Q: The target is a type II toxin-antitoxin system RelE/ParE family toxin from Treponema: MDFSVSISNQAEEDLADIYSFILNEYKSQINAYAVLGRLYTEINNLSFMADGYHLYPNEPWYSRGLRYFSINDYSIFYIIKDVEDRKEARVTHVTNGKRDLDRFLSDMKID

The starting antibody Fv, numbered sequentially along each chain, is: VH: QVQLVQSGAEVKKPGSSVKVSCKASGGNINDYYASWVRQAPGQGLEWMGGIDFSDGGTNYAQKFQGRVTITADESSAYMELSSLRSEDTAVYYCATHDTSEFAVIFDYWGQGTLVTVSS VL: DIQMTQSPSTLSASVGDRVTITCRASQNIFNALAWYQQKPGKAPNLLIYKASTLHTGVPSRFSGSGSGTEFTLTISSLQPDDLATYYCQQLLQGYTFGQGTKVEVK

A: Every structure and outcome here is a computer prediction, and none is a laboratory measurement.

Q: What happens with heavy-chain p.Asp52Trp/p.Asp55Pro/p.Thr99Trp?

A: It ranks far worse than the starting design. Originally, in CDR-H2, Asp52 hydrogen-bonds to the backbone of target Gln29 and Asp55 to target Ser28, while Thr99 in CDR-H3 lies against Gln29. The candidate has no reliable pose, perhaps because bulky rings and a rigid proline suit this polar patch poorly.

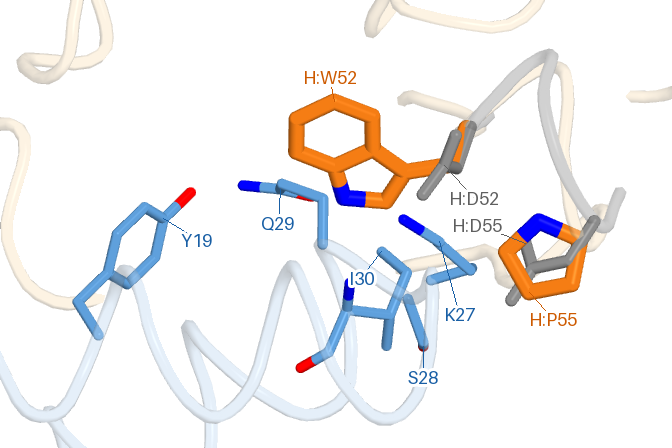
Heavy-chain p.Asp52Trp/p.Asp55Pro on the earlier pose near target Lys27 to Ile30, with old side chains gray, new ones orange and target residues blue. In every panel, a dashed line is a polar contact in that particular model; the text goes by what most predictions agree on, which may be fewer bonds.

Q: And heavy-chain p.Ser54Tyr/p.Phe102Asn with light-chain p.Leu92Met?

A: Computed binding goes down sharply, and the antibody cannot be placed with confidence. In the start, heavy-chain Phe102 nestles among target Tyr19, Tyr33, Leu36 and Tyr40, a hydrophobic surface that a small polar asparagine would probably cover badly. The other mutations, at residues contacting target Lys27 and Tyr40, may also contribute.

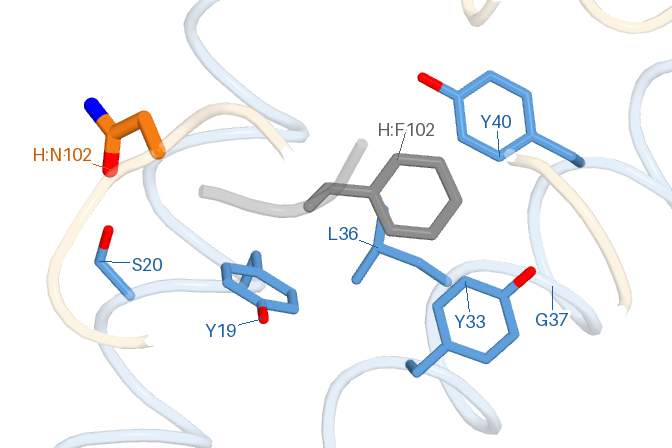
Heavy-chain p.Phe102Asn overlaid on the earlier pose, with target Tyr19, Tyr33, Leu36 and Tyr40.

Q: How does heavy-chain p.Asp52Ser/p.Ser54Pro with light-chain p.Leu91Tyr fare?

A: It is far inferior by the score. The original residues hydrogen-bond to target Gln29, Lys27 and Tyr33, respectively. Serine has less reach than aspartate and proline cannot donate a hydrogen bond, but with no trustworthy pose these are only possible explanations.

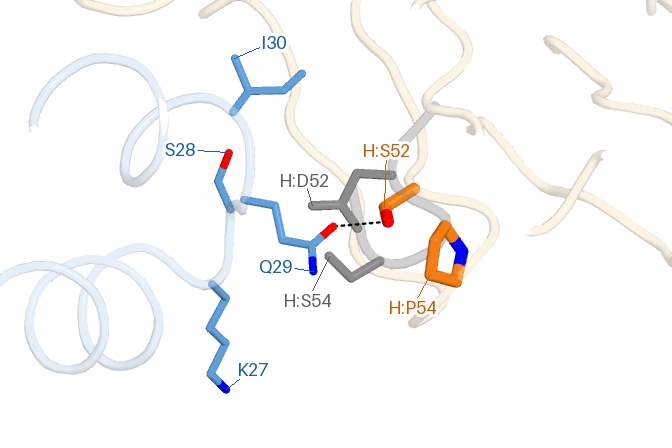
Heavy-chain p.Asp52Ser/p.Ser54Pro beside target Lys27, Ser28, Gln29 and Ile30.

Q: What about heavy-chain p.Asp52Thr with light-chain p.Gln27Asn/p.Leu92Ile?

A: This candidate ranks far below the start. Heavy-chain Thr52 rests against target Gln29 without the old backbone bond, which heavy-chain Asp55 takes over, and heavy-chain Tyr33 loses its packing on target Gln29 and Ile30. Light-chain Ile92 still meets target Tyr40, but the backbones of light-chain residues 91 and 92 no longer bond to target Tyr33. Light-chain position 27 stays peripheral.

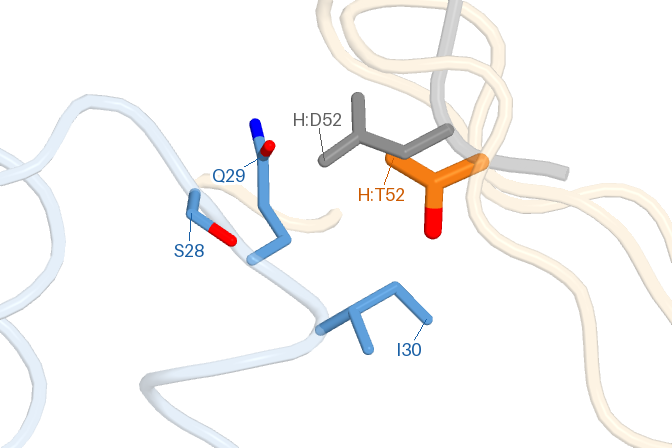
Heavy-chain p.Asp52Thr with target Ser28, Gln29 and Ile30.

Q: What comes of heavy-chain p.Ser54Gly/p.Ser100Val with light-chain p.Leu92Asn?

A: Computed binding goes down steeply, leaving no dependable pose. Heavy-chain Ser100 originally only grazes the target, so the likelier costs are removing the heavy-chain Ser54 hydroxyl near target Lys27 and making the light-chain leucine against target Tyr40 polar.

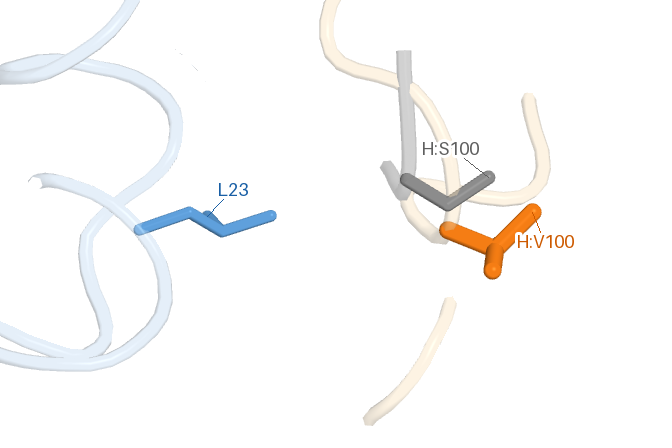
Heavy-chain p.Ser100Val superimposed on the earlier pose, next to target Leu23.

Q: And heavy-chain p.Gly57Arg/p.Asn59Gln with light-chain p.Asn28Gly?

A: By the score it is much inferior, and the antibody docks differently. In the start, light-chain Asn28 in CDR-L1 hydrogen-bonds to target Asn44 and the backbone of target Val5. Glycine has no amide side chain for that job and merely brushes target Tyr40. Both heavy-chain positions, formerly by target Ile30, are left without a steady partner.

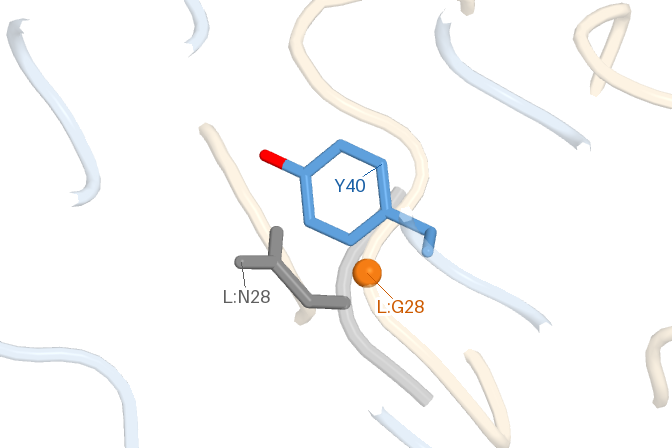
Light-chain p.Asn28Gly near target Tyr40, with the old binder laid onto the new pose.

Q: How about heavy-chain p.Thr99Tyr/p.Glu101Tyr with light-chain p.Leu91Val?

A: It ranks far worse, with its placement uncertain. Heavy-chain Thr99 and light-chain Leu91 originally bond through their backbones to target Tyr19 and Tyr33, while heavy-chain Glu101 hardly reaches Tyr19. New side chains can disturb such bonds by shifting a loop, and the added rings may crowd CDR-H3.

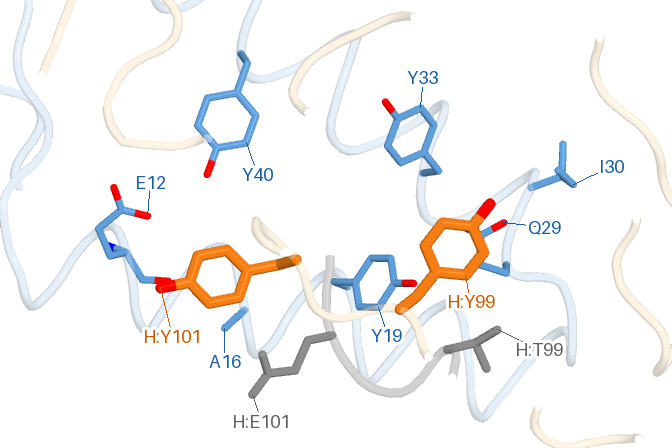
Heavy-chain p.Thr99Tyr/p.Glu101Tyr on the earlier pose, with target Tyr19, Gln29 and Tyr33.

Q: What does heavy-chain p.Ser54Ala with light-chain p.Asn28Tyr/p.Gly94His do?

A: Computed binding goes down a long way, and no convincing pose emerges. The mutations remove the heavy-chain hydroxyl by target Lys27 and the light-chain amide by target Val5 and Asn44. Histidine may also strain CDR-L3, where the backbone of Gly94 bonds to target Tyr33 in the start.

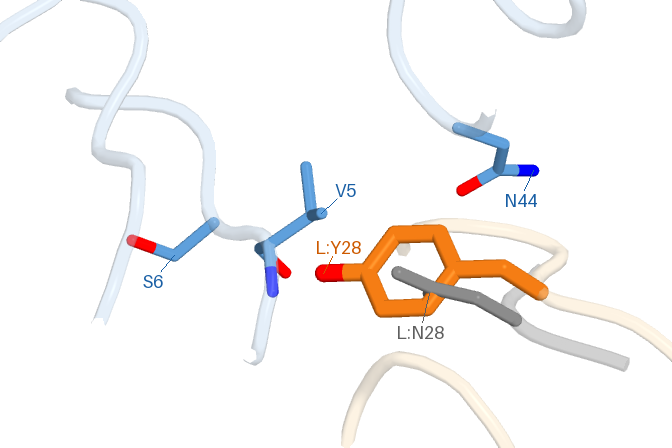
Light-chain p.Asn28Tyr placed on the earlier pose beside target Val5, Ser6 and Asn44.

Q: And heavy-chain p.Phe102Thr with light-chain p.Asn28Thr/p.Leu92Phe?

A: The candidate is far inferior by the score, so the start remains the running best. Threonine is probably too small to replace the heavy-chain ring among the target's tyrosines, and may not reproduce the light-chain amide's bonds. Light-chain position 92 also grows beside target Tyr40. Without a credible pose, these effects cannot be separated.

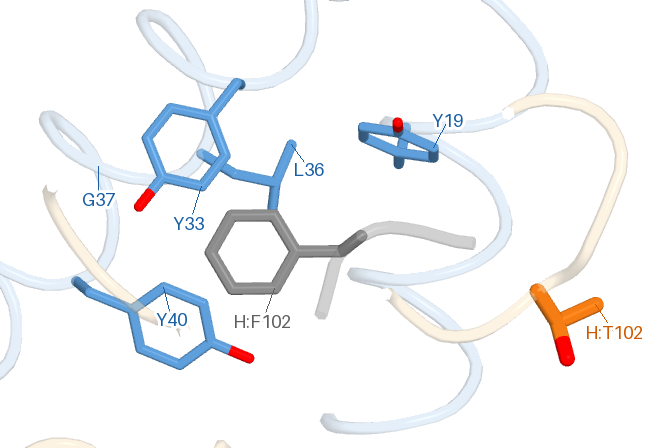
Heavy-chain p.Phe102Thr overlaid on the earlier pose, among target Tyr19, Tyr33, Leu36 and Tyr40.

Q: What happens with heavy-chain p.Asp52Glu and light-chain p.Ala32Asn/p.Gln93Pro?

A: It ranks better and becomes the running best, carrying all these mutations forward. Heavy-chain Glu52 keeps the bond to the target Gln29 backbone and adds bonds to target Ser28, replacing heavy-chain Asp55 there, and to the Ile30 backbone. Its extra methylene plausibly lets the carboxylate reach the start of this helix, where free backbone NH groups tend to welcome negative charge. Light-chain Asn32 gains packing on target Tyr40, and light-chain Pro93 trades glutamine's hydrogen bonds for packing on target Tyr33 and Gly37. No single mutation can be credited.

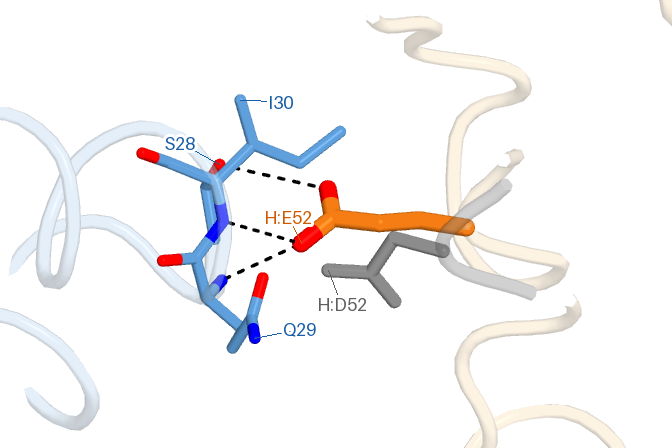
Heavy-chain p.Asp52Glu alongside target Ser28, Gln29 and Ile30.

Q: What about light-chain p.Asn31Val/p.Asn32Leu/p.Leu92Asn?

A: Against the new running best, computed binding goes down markedly. Val31 gives up a hydrogen bond to target Glu12. Leu32 maintains contact with target Tyr40, but Asn92 scarcely reaches that ring, suggesting that position 92 is better served by a larger hydrophobic side chain.

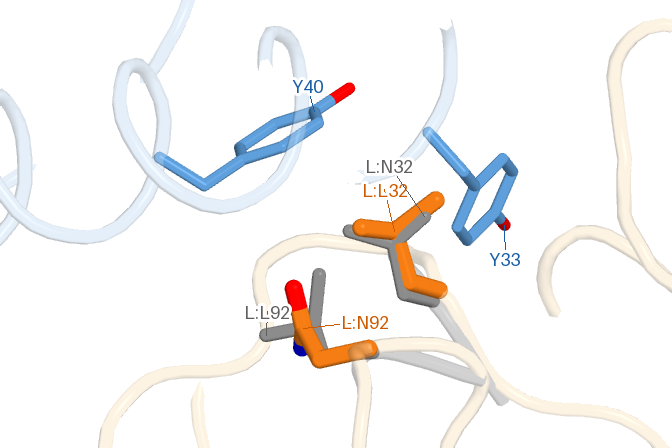
Light-chain p.Asn32Leu/p.Leu92Asn with target Tyr33 and Tyr40.

Q: How does heavy-chain p.Asp55Asn/p.Gly57Glu with light-chain p.Thr53Asn fare?

A: It is superior by the score and takes over as the running best. Heavy-chain Asp55 has no steady partner by now, whereas Asn55, whose amide can donate a hydrogen bond, engages the backbone of target Lys27. Heavy-chain Glu57 bonds to target Ser28, as heavy-chain Glu52 lets go of that bond and its packing on target Ile30. Light-chain Asn53 makes no lasting contact, but nearby Lys50 gains a salt bridge with target Glu12. Any of these may help.

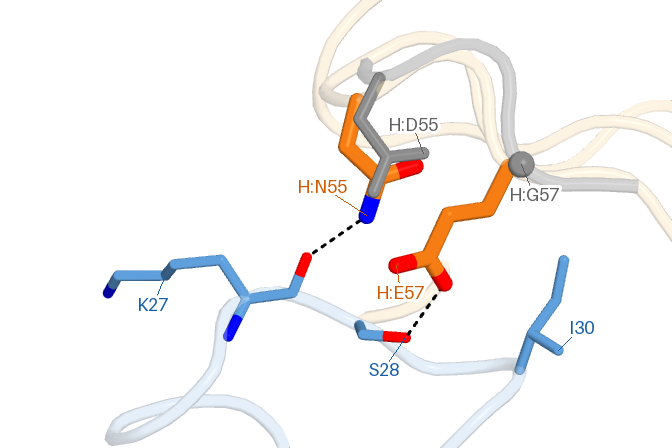
Heavy-chain p.Asp55Asn/p.Gly57Glu near target Lys27, Ser28 and Ile30.

Q: And heavy-chain p.Phe102Gly with light-chain p.Phe30Pro/p.Tyr95Ala?

A: This ranks far worse, and the pose becomes unreliable. In the running best, heavy-chain Phe102 covers target Ala16, Tyr19, Tyr33 and Leu36, and light-chain Phe30 covers target Val5, Ile7, Tyr40, Ile43 and Asn44. Losing both rings probably strips out much of the hydrophobic interface. Light-chain Tyr95 has only a glancing contact to lose.

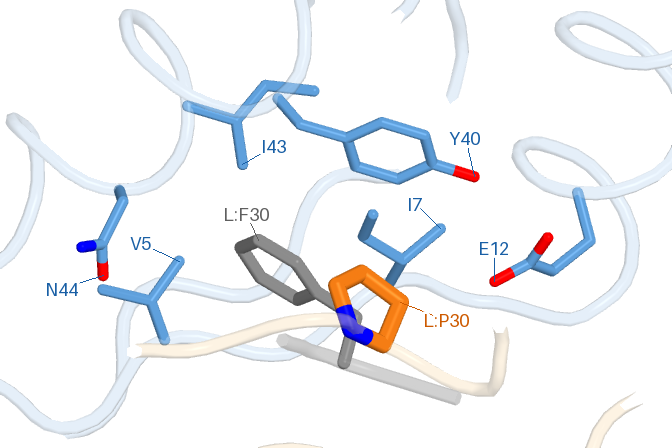
Light-chain p.Phe30Pro on the earlier pose, with target Val5, Ile7, Tyr40, Ile43 and Asn44.

Q: What comes of heavy-chain p.Ile29Val/p.Thr99Val with light-chain p.Asn31Lys?

A: Computed binding goes up, making this the running best. Heavy-chain Val99 keeps the backbone bond to target Tyr19 and the contact with target Gln29, and now also packs against target Leu23. Exchanging threonine's hydroxyl for a methyl plausibly suits that nonpolar neighbor. Heavy-chain His97 gains a bond to Gln29, and light-chain Leu92 gains contact with target Tyr33 and Leu36. Light-chain Lys31 loses the bond to target Glu12 despite their opposite charges, and heavy-chain Val29 stays off the interface. The gain belongs to the combination.

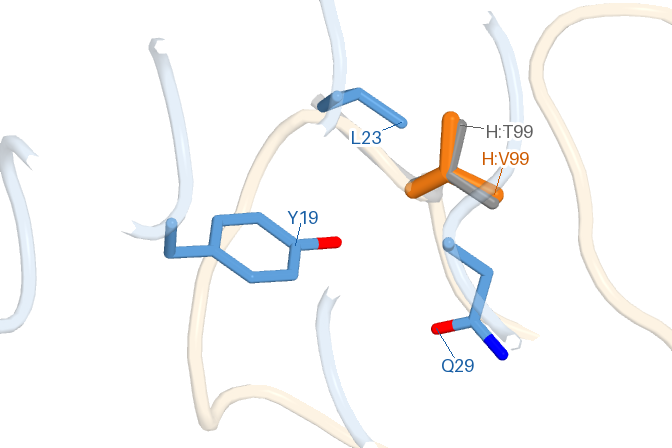
Heavy-chain p.Thr99Val among target Tyr19, Leu23 and Gln29.

Q: How about heavy-chain p.Tyr33Thr/p.Asn59Ser with light-chain p.Lys31Glu?

A: The candidate ranks worse. Heavy-chain Tyr33 packs against target Gln29 and Ile30, and heavy-chain Asn59 against Ile30, but their shorter replacements only skim the surface. Light-chain Glu31 has no steady contact, possibly being repelled by target Glu12. CDR-H3 gains some contacts but loses others, including those with target Leu23 and the His97 bond to Gln29.

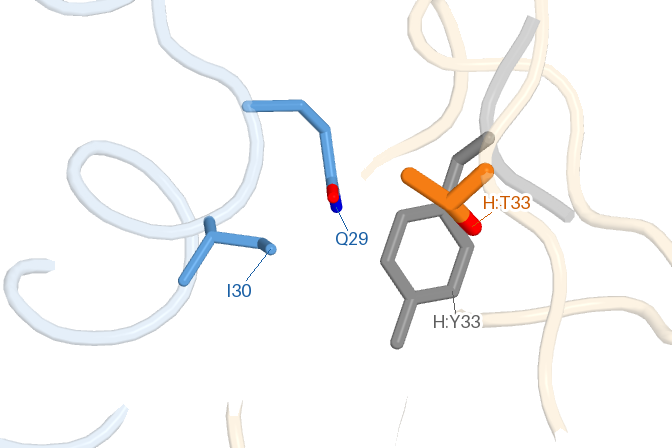
Heavy-chain p.Tyr33Thr beside target Gln29 and Ile30.

Q: What does heavy-chain p.Ser54Thr with light-chain p.Asn32Glu/p.Lys50Arg do?

A: It is far inferior by the score. Light-chain Lys50 forms a salt bridge with target Glu12 and a hydrogen bond with target Tyr40. Arg50 keeps the charge but makes neither, so geometry seems to matter. Light-chain Glu32 largely loses Tyr40, and its charge may be unwelcome near Glu12. Heavy-chain position 54 stays marginal.

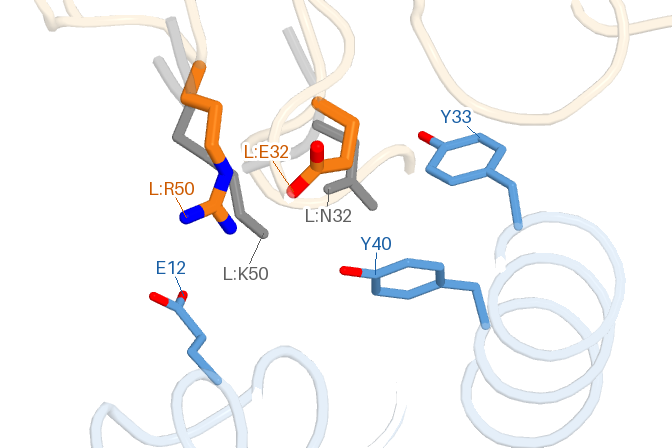
Light-chain p.Asn32Glu/p.Lys50Arg with target Glu12, Tyr33 and Tyr40.

Q: And heavy-chain p.Ser54Met/p.Thr58Trp with light-chain p.Leu92Ile?

A: Computed binding is about level, and the running best stays. Both heavy-chain positions sit at the rim, brushing target Lys27 and Ile30 before and after. Light-chain Ile92 matches leucine's packing on target Tyr33, Leu36 and Tyr40. This suggests that the earlier drop involving p.Leu92Ile owes more to its companion mutations or the different background.

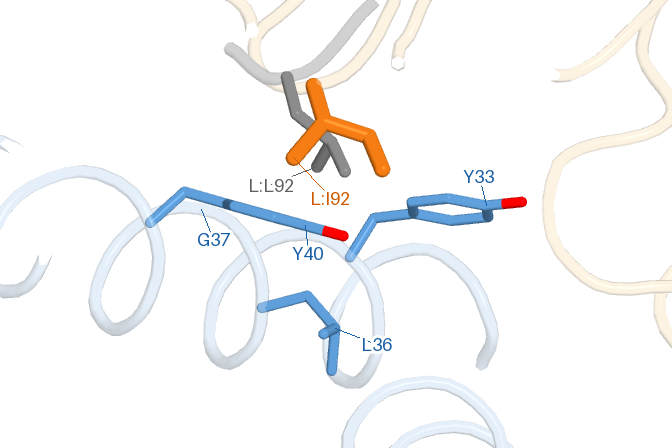
Light-chain p.Leu92Ile against target Tyr33, Leu36, Gly37 and Tyr40.

Q: What happens with heavy-chain p.Glu57Leu/p.Val99Phe and light-chain p.Asn32Met?

A: It ranks worse and is not kept. Heavy-chain Leu57 cannot hydrogen-bond to target Ser28. Heavy-chain Glu52 resumes that role, but heavy-chain Asn55 loses its bond to target Lys27. Heavy-chain Phe99 and light-chain Met32 retain their predecessors' partners without adding any, while the backbone bond from heavy-chain Ala103 to target Tyr33 disappears.

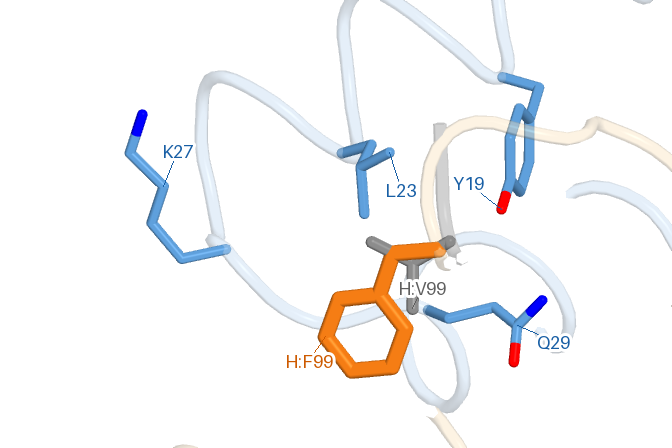
Heavy-chain p.Val99Phe near target Tyr19, Leu23, Lys27 and Gln29.

Q: Which design is best overall?

A: The best carries heavy-chain p.Ile29Val/p.Asp52Glu/p.Asp55Asn/p.Gly57Glu/p.Thr99Val and light-chain p.Asn31Lys/p.Ala32Asn/p.Thr53Asn/p.Gln93Pro. It ranks far better than the start and has a confidently predicted interface: VH: QVQLVQSGAEVKKPGSSVKVSCKASGGNVNDYYASWVRQAPGQGLEWMGGIEFSNGETNYAQKFQGRVTITADESSAYMELSSLRSEDTAVYYCATHDVSEFAVIFDYWGQGTLVTVSS VL: DIQMTQSPSTLSASVGDRVTITCRASQNIFKNLAWYQQKPGKAPNLLIYKASNLHTGVPSRFSGSGSGTEFTLTISSLQPDDLATYYCQQLLPGYTFGQGTKVEVK

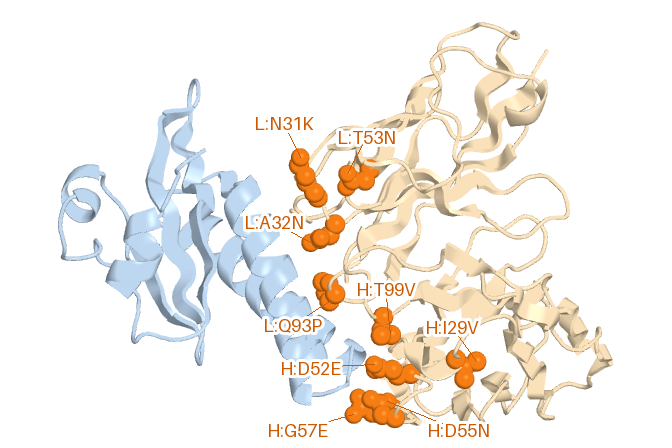
The whole final complex, with the target pale blue, the binder pale orange and side chains that differ from the start as orange spheres.

Q: What does this target want from a binder?

A: The predictions favor hydrophobic cover for its helices and nearby strand. That means aromatic rings at heavy-chain 102 and light-chain 30, leucine or isoleucine at light-chain 92, and a compact valine at heavy-chain 99 beside target Leu23.

Around target Lys27 to Ile30, they favor hydrogen-bonding partners on the heavy chain: glutamate at 52 and 57, asparagine at 55 and histidine at 97, with Tyr33 and Asn59 providing packing. On the light chain, they favor Asn28 by target Val5 and Asn44, Asn32 against target Tyr40, and Lys50 linking target Glu12 and Tyr40.

Since mutations always come in groups, the cautions are inferences. The predictions disfavor shrinking the key aromatic residues, replacing light-chain Asn28 or Lys50, putting asparagine at light-chain 92 or glutamate at light-chain 31 or 32, and placing a large ring at heavy-chain 99.